# Side-chain requirements of a minibinder for a TonB-dependent receptor

A surface that mixes hydrocarbon side chains with carboxylates, hydroxyls and exposed backbone asks two things of a binder: to cover the nonpolar groups, and to replace the hydrogen bonds to water that buried polar groups give up. This site on a TonB-dependent receptor from Acetobacteraceae poses that problem across strands, loops and helices. All structures and binding outcomes described here are predictions from modeled target–binder complexes, not measurements.

Target sequence: MGLVLMLLVGMASQASAHAPHDVLSCETEKQPVNIPSMPLARAIEILGQQTGCPVLVDPILMDGRTSAAVKGAYTPQAALLHLFGSVHVDVTATVSGLSVSPLDATALTSGHARPGLRTAS

Starting binder sequence: DSEYQELFAQIAALNLKVLGKSAGEITIEEYNEAKELLKKFEEAGKKEGQDEKETRIILRIVKSMLRRIRRLLQ

Backbone model:
């Protein structure tokens, strides 16, 4: 004869675990990206904000360009490359974020890859 | 290294802000900020254990940004 127990203890601590910025995820972790065609600097800013990957762009690449639209599952690095559309750029992942340089960097001038052969990927 | 990474993030934010601007929209404060960040990043990049190639690429872009800001302040 002792069924009196009325203790409702409900503690739901919702600790919002923000996904911390992870530089490796800028190269490896695909995420949904939906950025319409817009001024290129704006598109890159939006990508950096949505992905948490800081992006540093060589100003020589910015000349009033309009981004290509990017919609789909992309790593931040791949999405960034796609924003440039037909502009050929070198996107380098660093421990701190992404950087974008003209494709005609030192890689083409520092050595011969092989005589008469182009790498296709 | 959190200081190196934090400086990169600050540089990247300034870079994108400035890239969207025309002459007359760039301020002397932005120029001074870019100069200070360049100096701090050069110092941070000299620490042992930093990737020299990455640091060189970043510094080149920051110096290019600084030249652009200077032209637009004319």
């Amino acid at each position: 004869m002792g069924l009196v127990l009325m203790l409702l203890v409900g503690m739901a601590s919702q600790a919002s675990a923000h996904a911390p910025h992870d530089v490796l995820s800028c190269e490896t972790e695909k995420q949904p990206v939906n950025i319409p065609s817009m001024p290129l600097a704006r598109a890159i800013e939006i990508l950096g904000q949505q992905t948490g990957c800081p992006v540093l762009v060589d100003p020589i690449l910015m000349d009033g360009r309009t981004s290509a639209a990017v919609k789909g599952a992309y790593t931040p690095q791949a999405a960034l490359l796609h924003l440039f559309g037909s502009v050929h750029v070198d996107v380098t992942a660093t421990v701190s974020g992404l950087s974008v340089s003209p494709l005609d960097a030192t890689a083409l001038t520092s050595g011969h890859a092989r005589p008469g052969l182009r790498t296709a990927s | 290294d959190s200081e190196y990474q934090e400086l990169f993030a600050q540089i990247a934010a300034l870079n994108l802000k400035v890239l969207g601007k025309s002459a007359g929209e760039i301020t002397i404060e932005e120029y001074n900020e870019a100069k200070e960040l360049l100096k701090k990043f050069e110092e941070a990049g000299k620490k042992e254990g930093q990737d020299e190639k990455e640091t060189r690429i970043i510094l080149r872009i920051v110096k290019s940004m600084l030249r652009r800001i200077r032209r637009l302040l004319q």

The 74-residue minibinder faces the target with helices 1 and 3. Each trial is compared with the template, the best design so far, and mutations are carried forward only where stated.

## Trial 1: S2T

S2T, in the binder's N-terminal loop, is predicted to leave binding about the same. Neither small hydroxyl side chain makes steady contact with the target. Nearby, binder Y4 gains contact with target V95, without evident benefit.

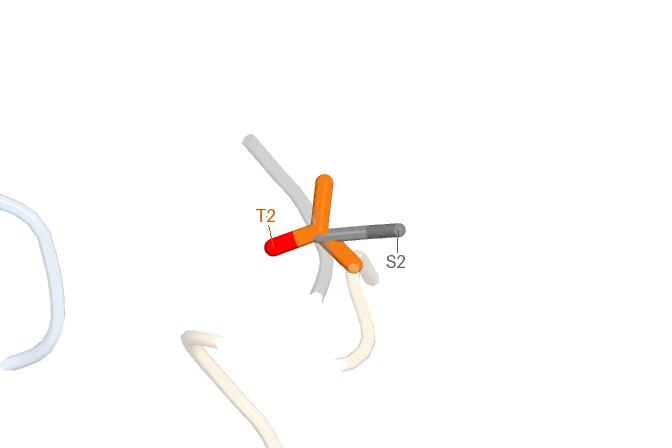
S2T, with the old side chain gray and the new one orange; target residues, blue in the close-ups, are too distant to appear here. Throughout, dashed lines are the polar contacts of just the one model drawn; only those that persist from model to model count as bonds in the text.

## Trial 2: L16V

L16V, in helix 1, is expected neither to help nor to hurt. Leucine rests against I44 and E45 in a target helix, while the shorter valine keeps only E45. The contact with target I44 therefore seems dispensable in this template.

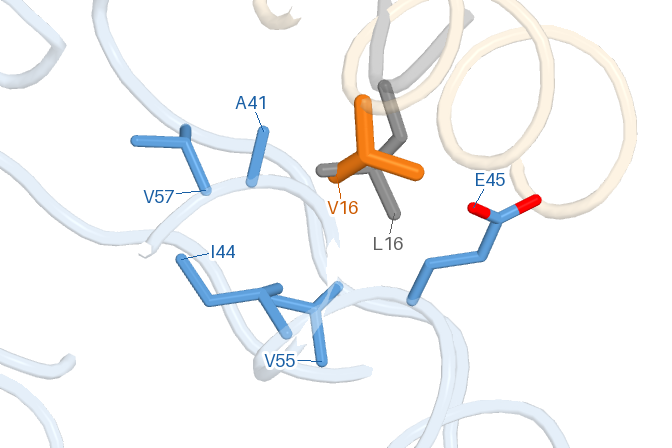
L16V with target A41, I44, E45, V55 and V57.

## Trial 3: Q5W

Q5W, early in helix 1, is predicted to impair binding. Glutamine hydrogen-bonds to the backbone of target V95 and lies against S96. Tryptophan still touches target S96 but bonds to that residue's backbone instead. A rigid indole may fit this loop less well than a flexible amide.

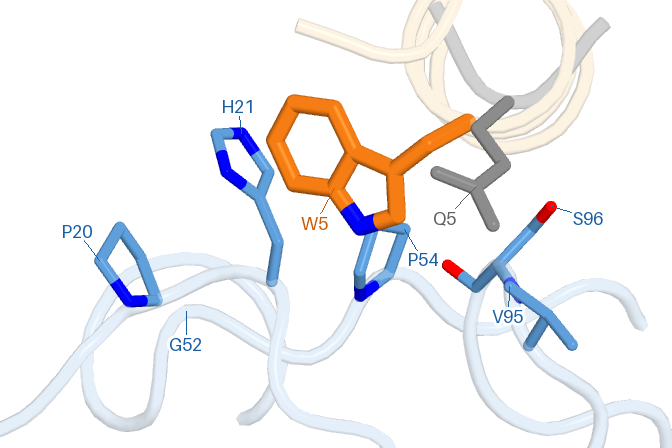
Q5W with target residues including P54, V95 and S96.

## Trial 4: K40L

Predicted binding is essentially unchanged by K40L. This helix 2 position has no steady target contact with either side chain. The hydrogen bond from binder Q5 to target V95 disappears, suggesting that this bond alone is not decisive.

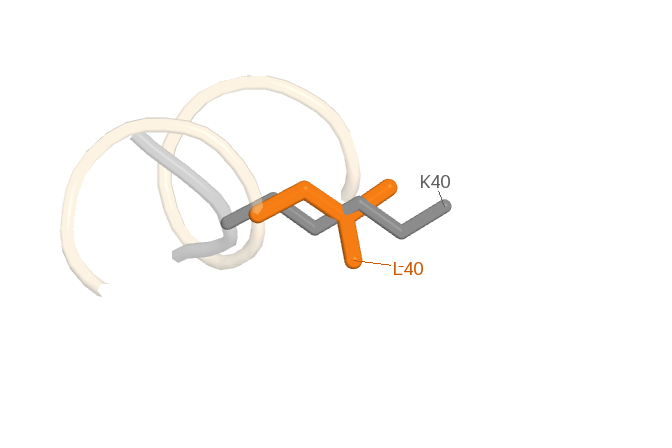
K40L, with no target residue near enough to draw.

## Trial 5: I28V and R60K

I28V in helix 2 and R60K in helix 3 are together expected to make little difference. Binder position 28 stays off the interface. Arginine hydrogen-bonds to target S101, whereas lysine finds no steady partner. That bond may be worth little, or a new contact between binder I11 and target L56 may offset its loss.

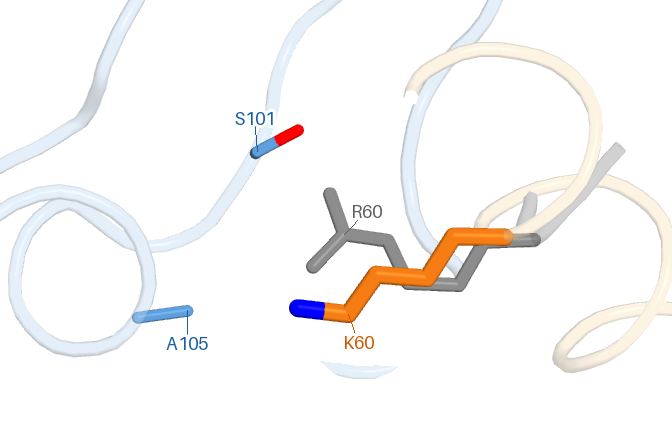
R60K with target S101 and A105.

## Trial 6: Q5T and N15V

With Q5T and N15V, both in helix 1, the design is expected to be a weaker binder. Threonine still touches target S96 and valine target L56, but the respective hydrogen bonds to the target backbone at V95 and V57 are gone. Added contacts, binder V62 with target L56 and binder M65 with target P59, apparently do not compensate. Neither mutation is isolated.

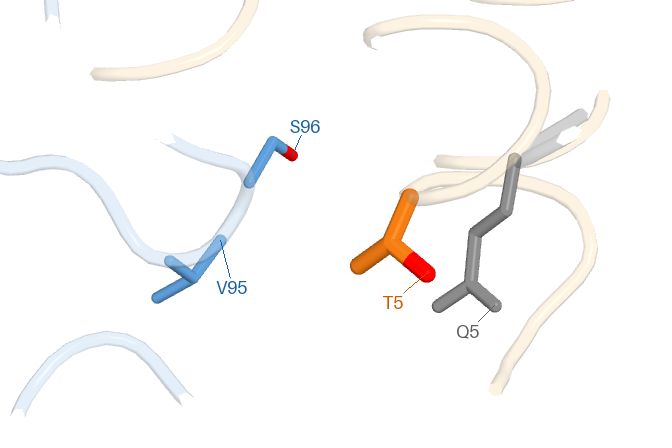
Q5T beside target V95 and S96.

## Trial 7: Y4W

Y4W, in helix 1, is expected to hurt. Tyrosine only grazes target S96, while tryptophan forms a hydrogen bond with it. This apparent gain does not explain the outcome.

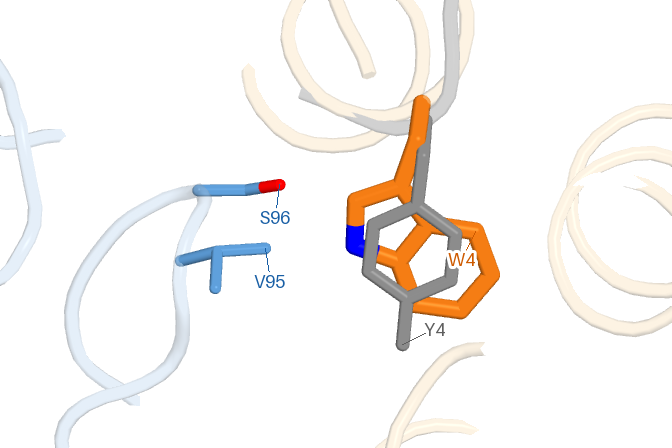
Y4W near target V95 and S96, with the old binder superimposed on the new pose.

## Trial 8: I61W

I61W, in helix 3, is predicted to impair binding severely. Isoleucine sits against target L56 and D58; tryptophan also reaches target V57, S99, V100 and S101. The wider reach probably reflects crowding, with a large ring forced into space that suits a compact side chain.

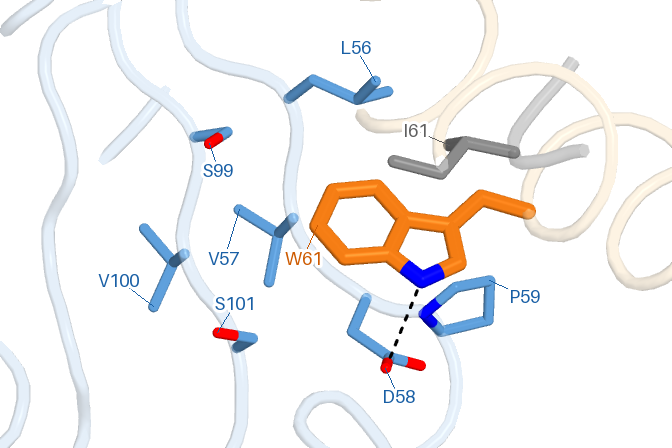
I61W among target residues L56 to P59 and S99 to S101.

## Trial 9: N15H

The helix 1 variant N15H is expected to be a far weaker binder. Like asparagine, histidine touches target L56 and hydrogen-bonds to the V57 backbone, and it also presses against target V57. With nothing lost, the contacts offer no clear cause, though the ring may be too bulky so close to the strand.

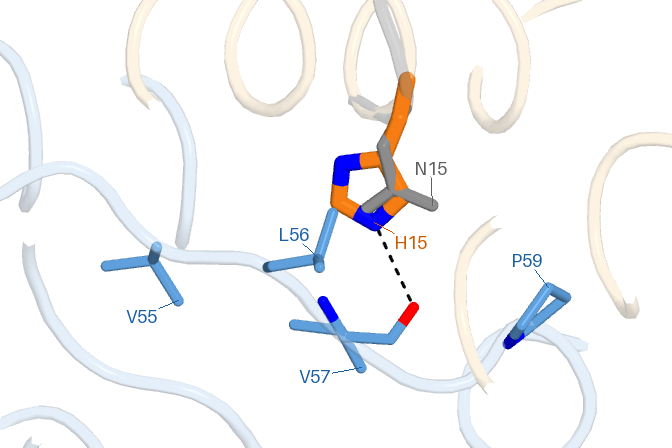
N15H with target V55, L56, V57 and P59.

## Trial 10: I11Q and I61K

Combining I11Q in helix 1 with I61K in helix 3 is expected to hurt greatly. Binder position 11 loses its marginal contact with target L56. Lysine keeps target L56 but trades the D58 contact for hydrogen bonds to target S101 and the V100 backbone. Partly burying a charge may cost more than these bonds return. That fits a preference for isoleucine, as in I61W, but I11Q may contribute.

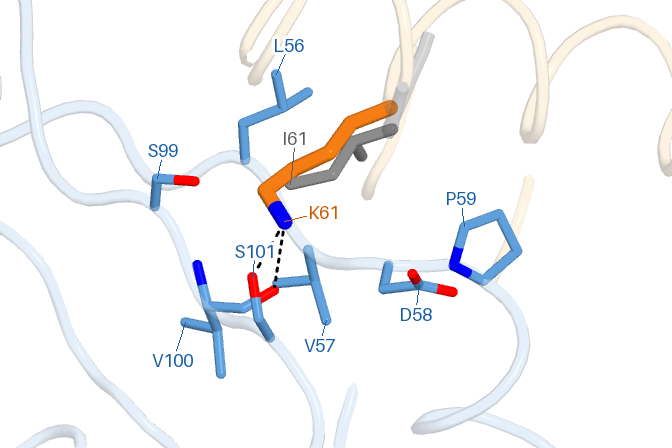
I61K with target residues including L56, D58, V100 and S101.

## Trial 11: G20N

G20N, late in helix 1, is predicted to improve binding. Glycine scarcely reaches target A41. Asparagine lies against target A41 and R42 and hydrogen-bonds to their backbones and to target E45. Its amide, both donor and acceptor, plausibly secures this end of the helix to polar groups that glycine leaves unused. This variant becomes the template.

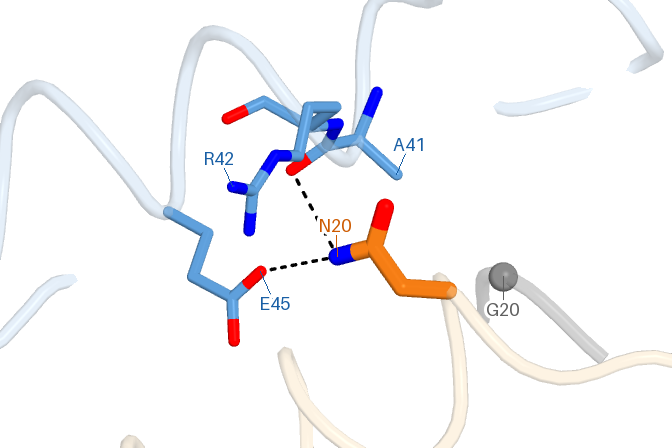
G20N beside target A41, R42 and E45.

## Trial 12: L16M and I57L

L16M in helix 1 and I57L in helix 3 are expected to yield a stronger binder. Methionine retains target I44 and E45 and extends to V57. At binder position 57, a faint brush with target S99 and S101 gives way to contact with T92. Binder L19 also gains target V57, while binder A12 loses target L56. Better nonpolar fit is a likely cause, although the credit cannot be divided. Both mutations enter the template.

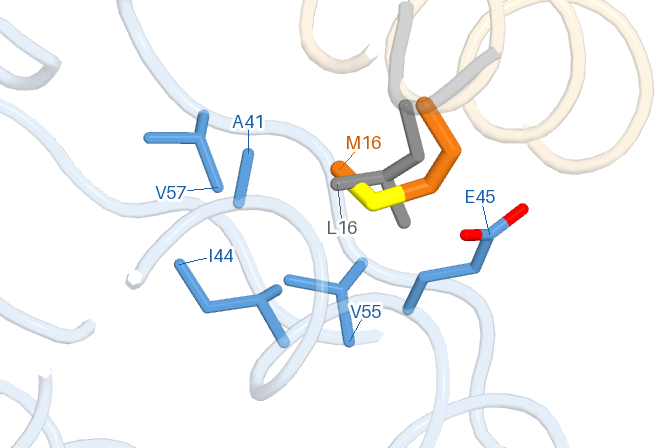
L16M with target A41, I44, E45, V55 and V57.

## Trial 13: A9V and L57Q

No appreciable change in binding is predicted for A9V in helix 1 with L57Q in helix 3. Valine firms up alanine's marginal contact with target P54. Glutamine loosens leucine's contact with target T92, only skimming it and D90. The effects may cancel, or both may be small.

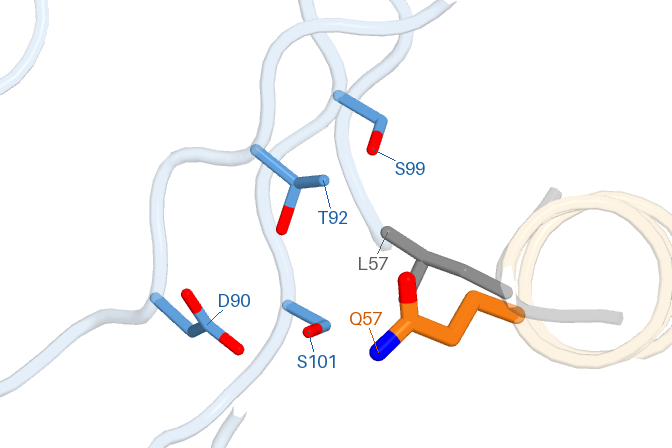
L57Q with target D90, T92, S99 and S101.

## Trial 14: R68Y

R68Y, in helix 3, is expected to help. Both side chains touch target P59, and binder M65 now meets that proline too. Aromatic faces pair well with proline rings, so tyrosine may cover it better than a flexible, charged arginine does. The template now carries R68Y.

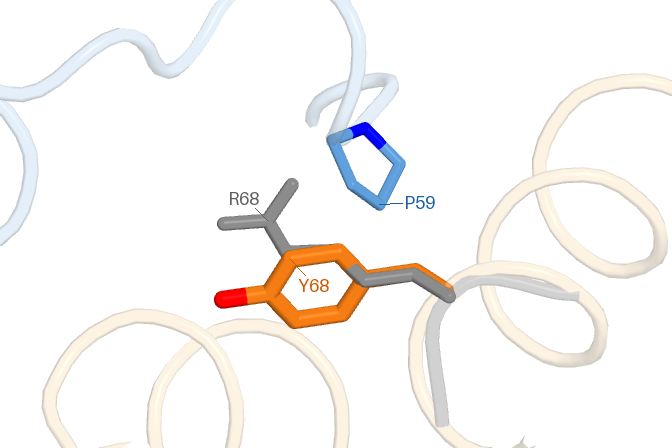
R68Y beside target P59.

## Trial 15: L19A and M65Y

L19A in helix 1 and M65Y in helix 3 are together predicted to impair binding sharply. Leucine spans target V57, P59 and M62, whereas alanine reaches only M62. Tyrosine, like methionine, touches target P59. Binder I11 loses target L56, although binder A9 gains target P54 and binder N20 regains a bond to target E45. Uncovering the nonpolar patch is a plausible cause, but tyrosine's bulk may also matter.

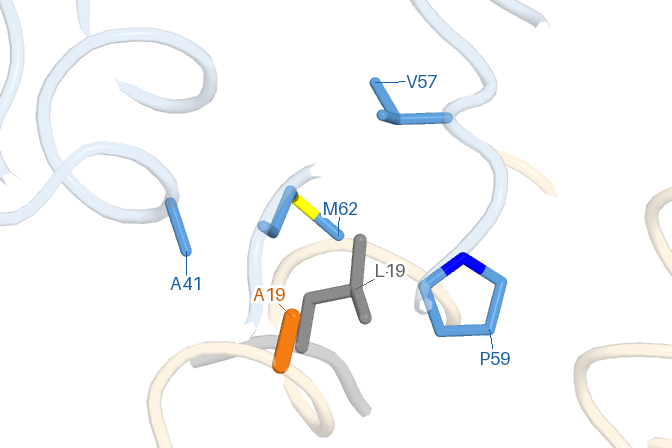
L19A with target A41, V57, P59 and M62.

## Trial 16: D1T and I58V

A design with D1T in the N-terminal loop and I58V in helix 3 is expected to bind much like the template. Binder position 1 remains off the interface, and valine preserves isoleucine's contact with target L56. Binder L57 gains target S99 as binder A12 loses target V55.

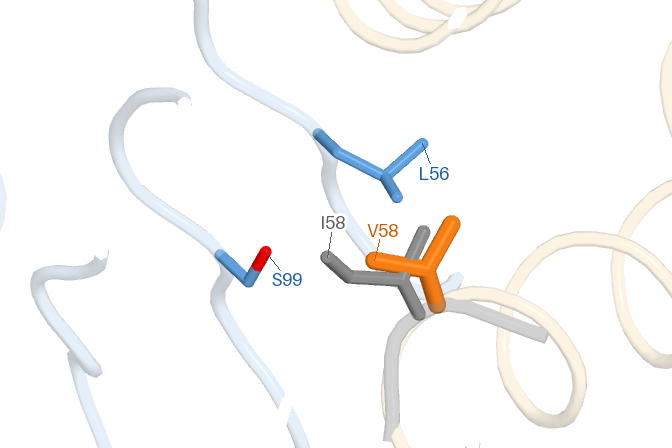
I58V with target L56 and S99.

## Trial 17: A12R

A12R, midway along helix 1, is expected to hurt. Alanine fits against target P54 and V55, while arginine keeps only P54. Binder Q5 also loses its hold on target V95 and S96, and binder F8 loses target P54. These neighboring losses suggest that the long side chain pushes the helix away.

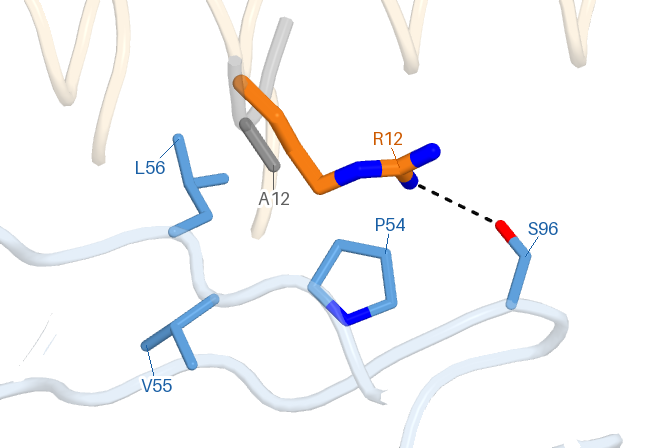
A12R with target P54, V55, L56 and S96.

## Trial 18: I58V

Alone, I58V is predicted to have little effect on binding. The helix 3 contact with target L56 again survives the loss of a carbon. Binder E54 gains hydrogen bonds to target T94 and S96, and binder L57 meets target S99, with no net advantage.

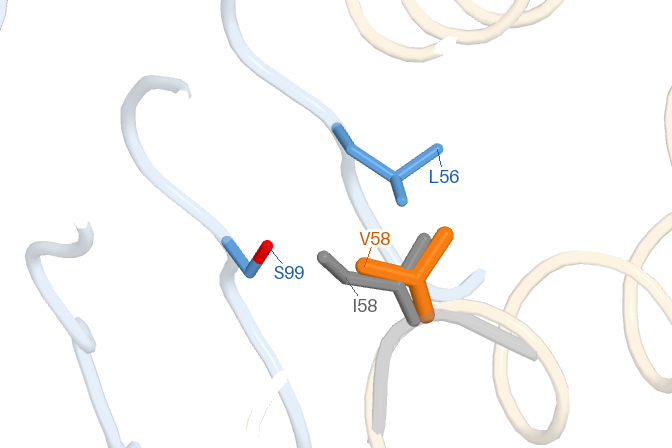
I58V next to target L56 and S99.

## Trial 19: Q5E and M16F

Q5E and M16F, both in helix 1, are expected to give a much weaker binder. Glutamate keeps target S96 but, lacking glutamine's amide donor, loses the bond to the target V95 backbone. Phenylalanine adds target V55 to methionine's contacts, while binder A12 loses it. Binder N20 exchanges its bonds to the target A41 and R42 backbone for a bond to E45. The ring may displace its neighbors, but either mutation could be responsible.

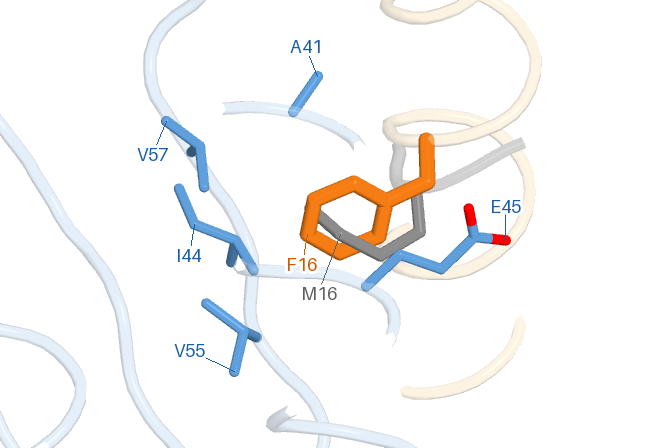
M16F with target A41, I44, E45, V55 and V57.

## The design with L16M, G20N, I57L and R68Y

The best design overall is the template from trial 14. It is predicted to bind far better than the starting design, and its interface is modeled with confidence.

Final binder sequence: DSEYQELFAQIAALNMKVLNKSAGEITIEEYNEAKELLKKFEEAGKKEGQDEKETRLILRIVKSMLRYIRRLLQ

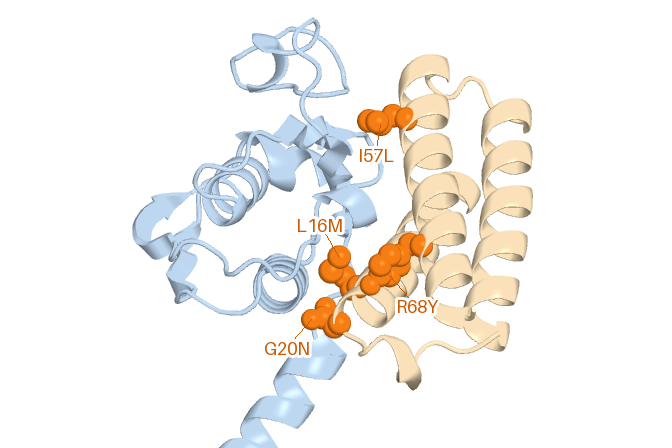
The whole final complex, with the target pale blue, the binder pale orange and side chains that differ from the start as orange spheres.

## What the target wants from a binder

The predictions favor closely fitted nonpolar coverage of the target from P54 to M62. Binder F8, I11, I58 and I61 surround target L56, while binder L19, M65 and Y68 cover target P59. On the binder, position 61 favors a compact aliphatic side chain, position 12 a small one, and position 68 an aromatic ring over arginine. M16 and L57 are favored as a pair, L19 appears worth keeping, and position 58 accepts valine.

Where the target offers backbone, the predictions favor neutral amides: binder Q5 at target V95, binder N15 at target V57, and binder N20 at target A41 and R42. Binder S64 supplies a hydroxyl to target D58.

They disfavor tryptophan at binder positions 4, 5 and 61, histidine at 15 and arginine at 12. With less certainty, because each comes with another mutation, they also disfavor binder T5, E5, Q11, V15, F16, A19, K61 and Y65. Added contacts appear to improve predicted binding only when the side chain suits the size and polarity of the space it fills.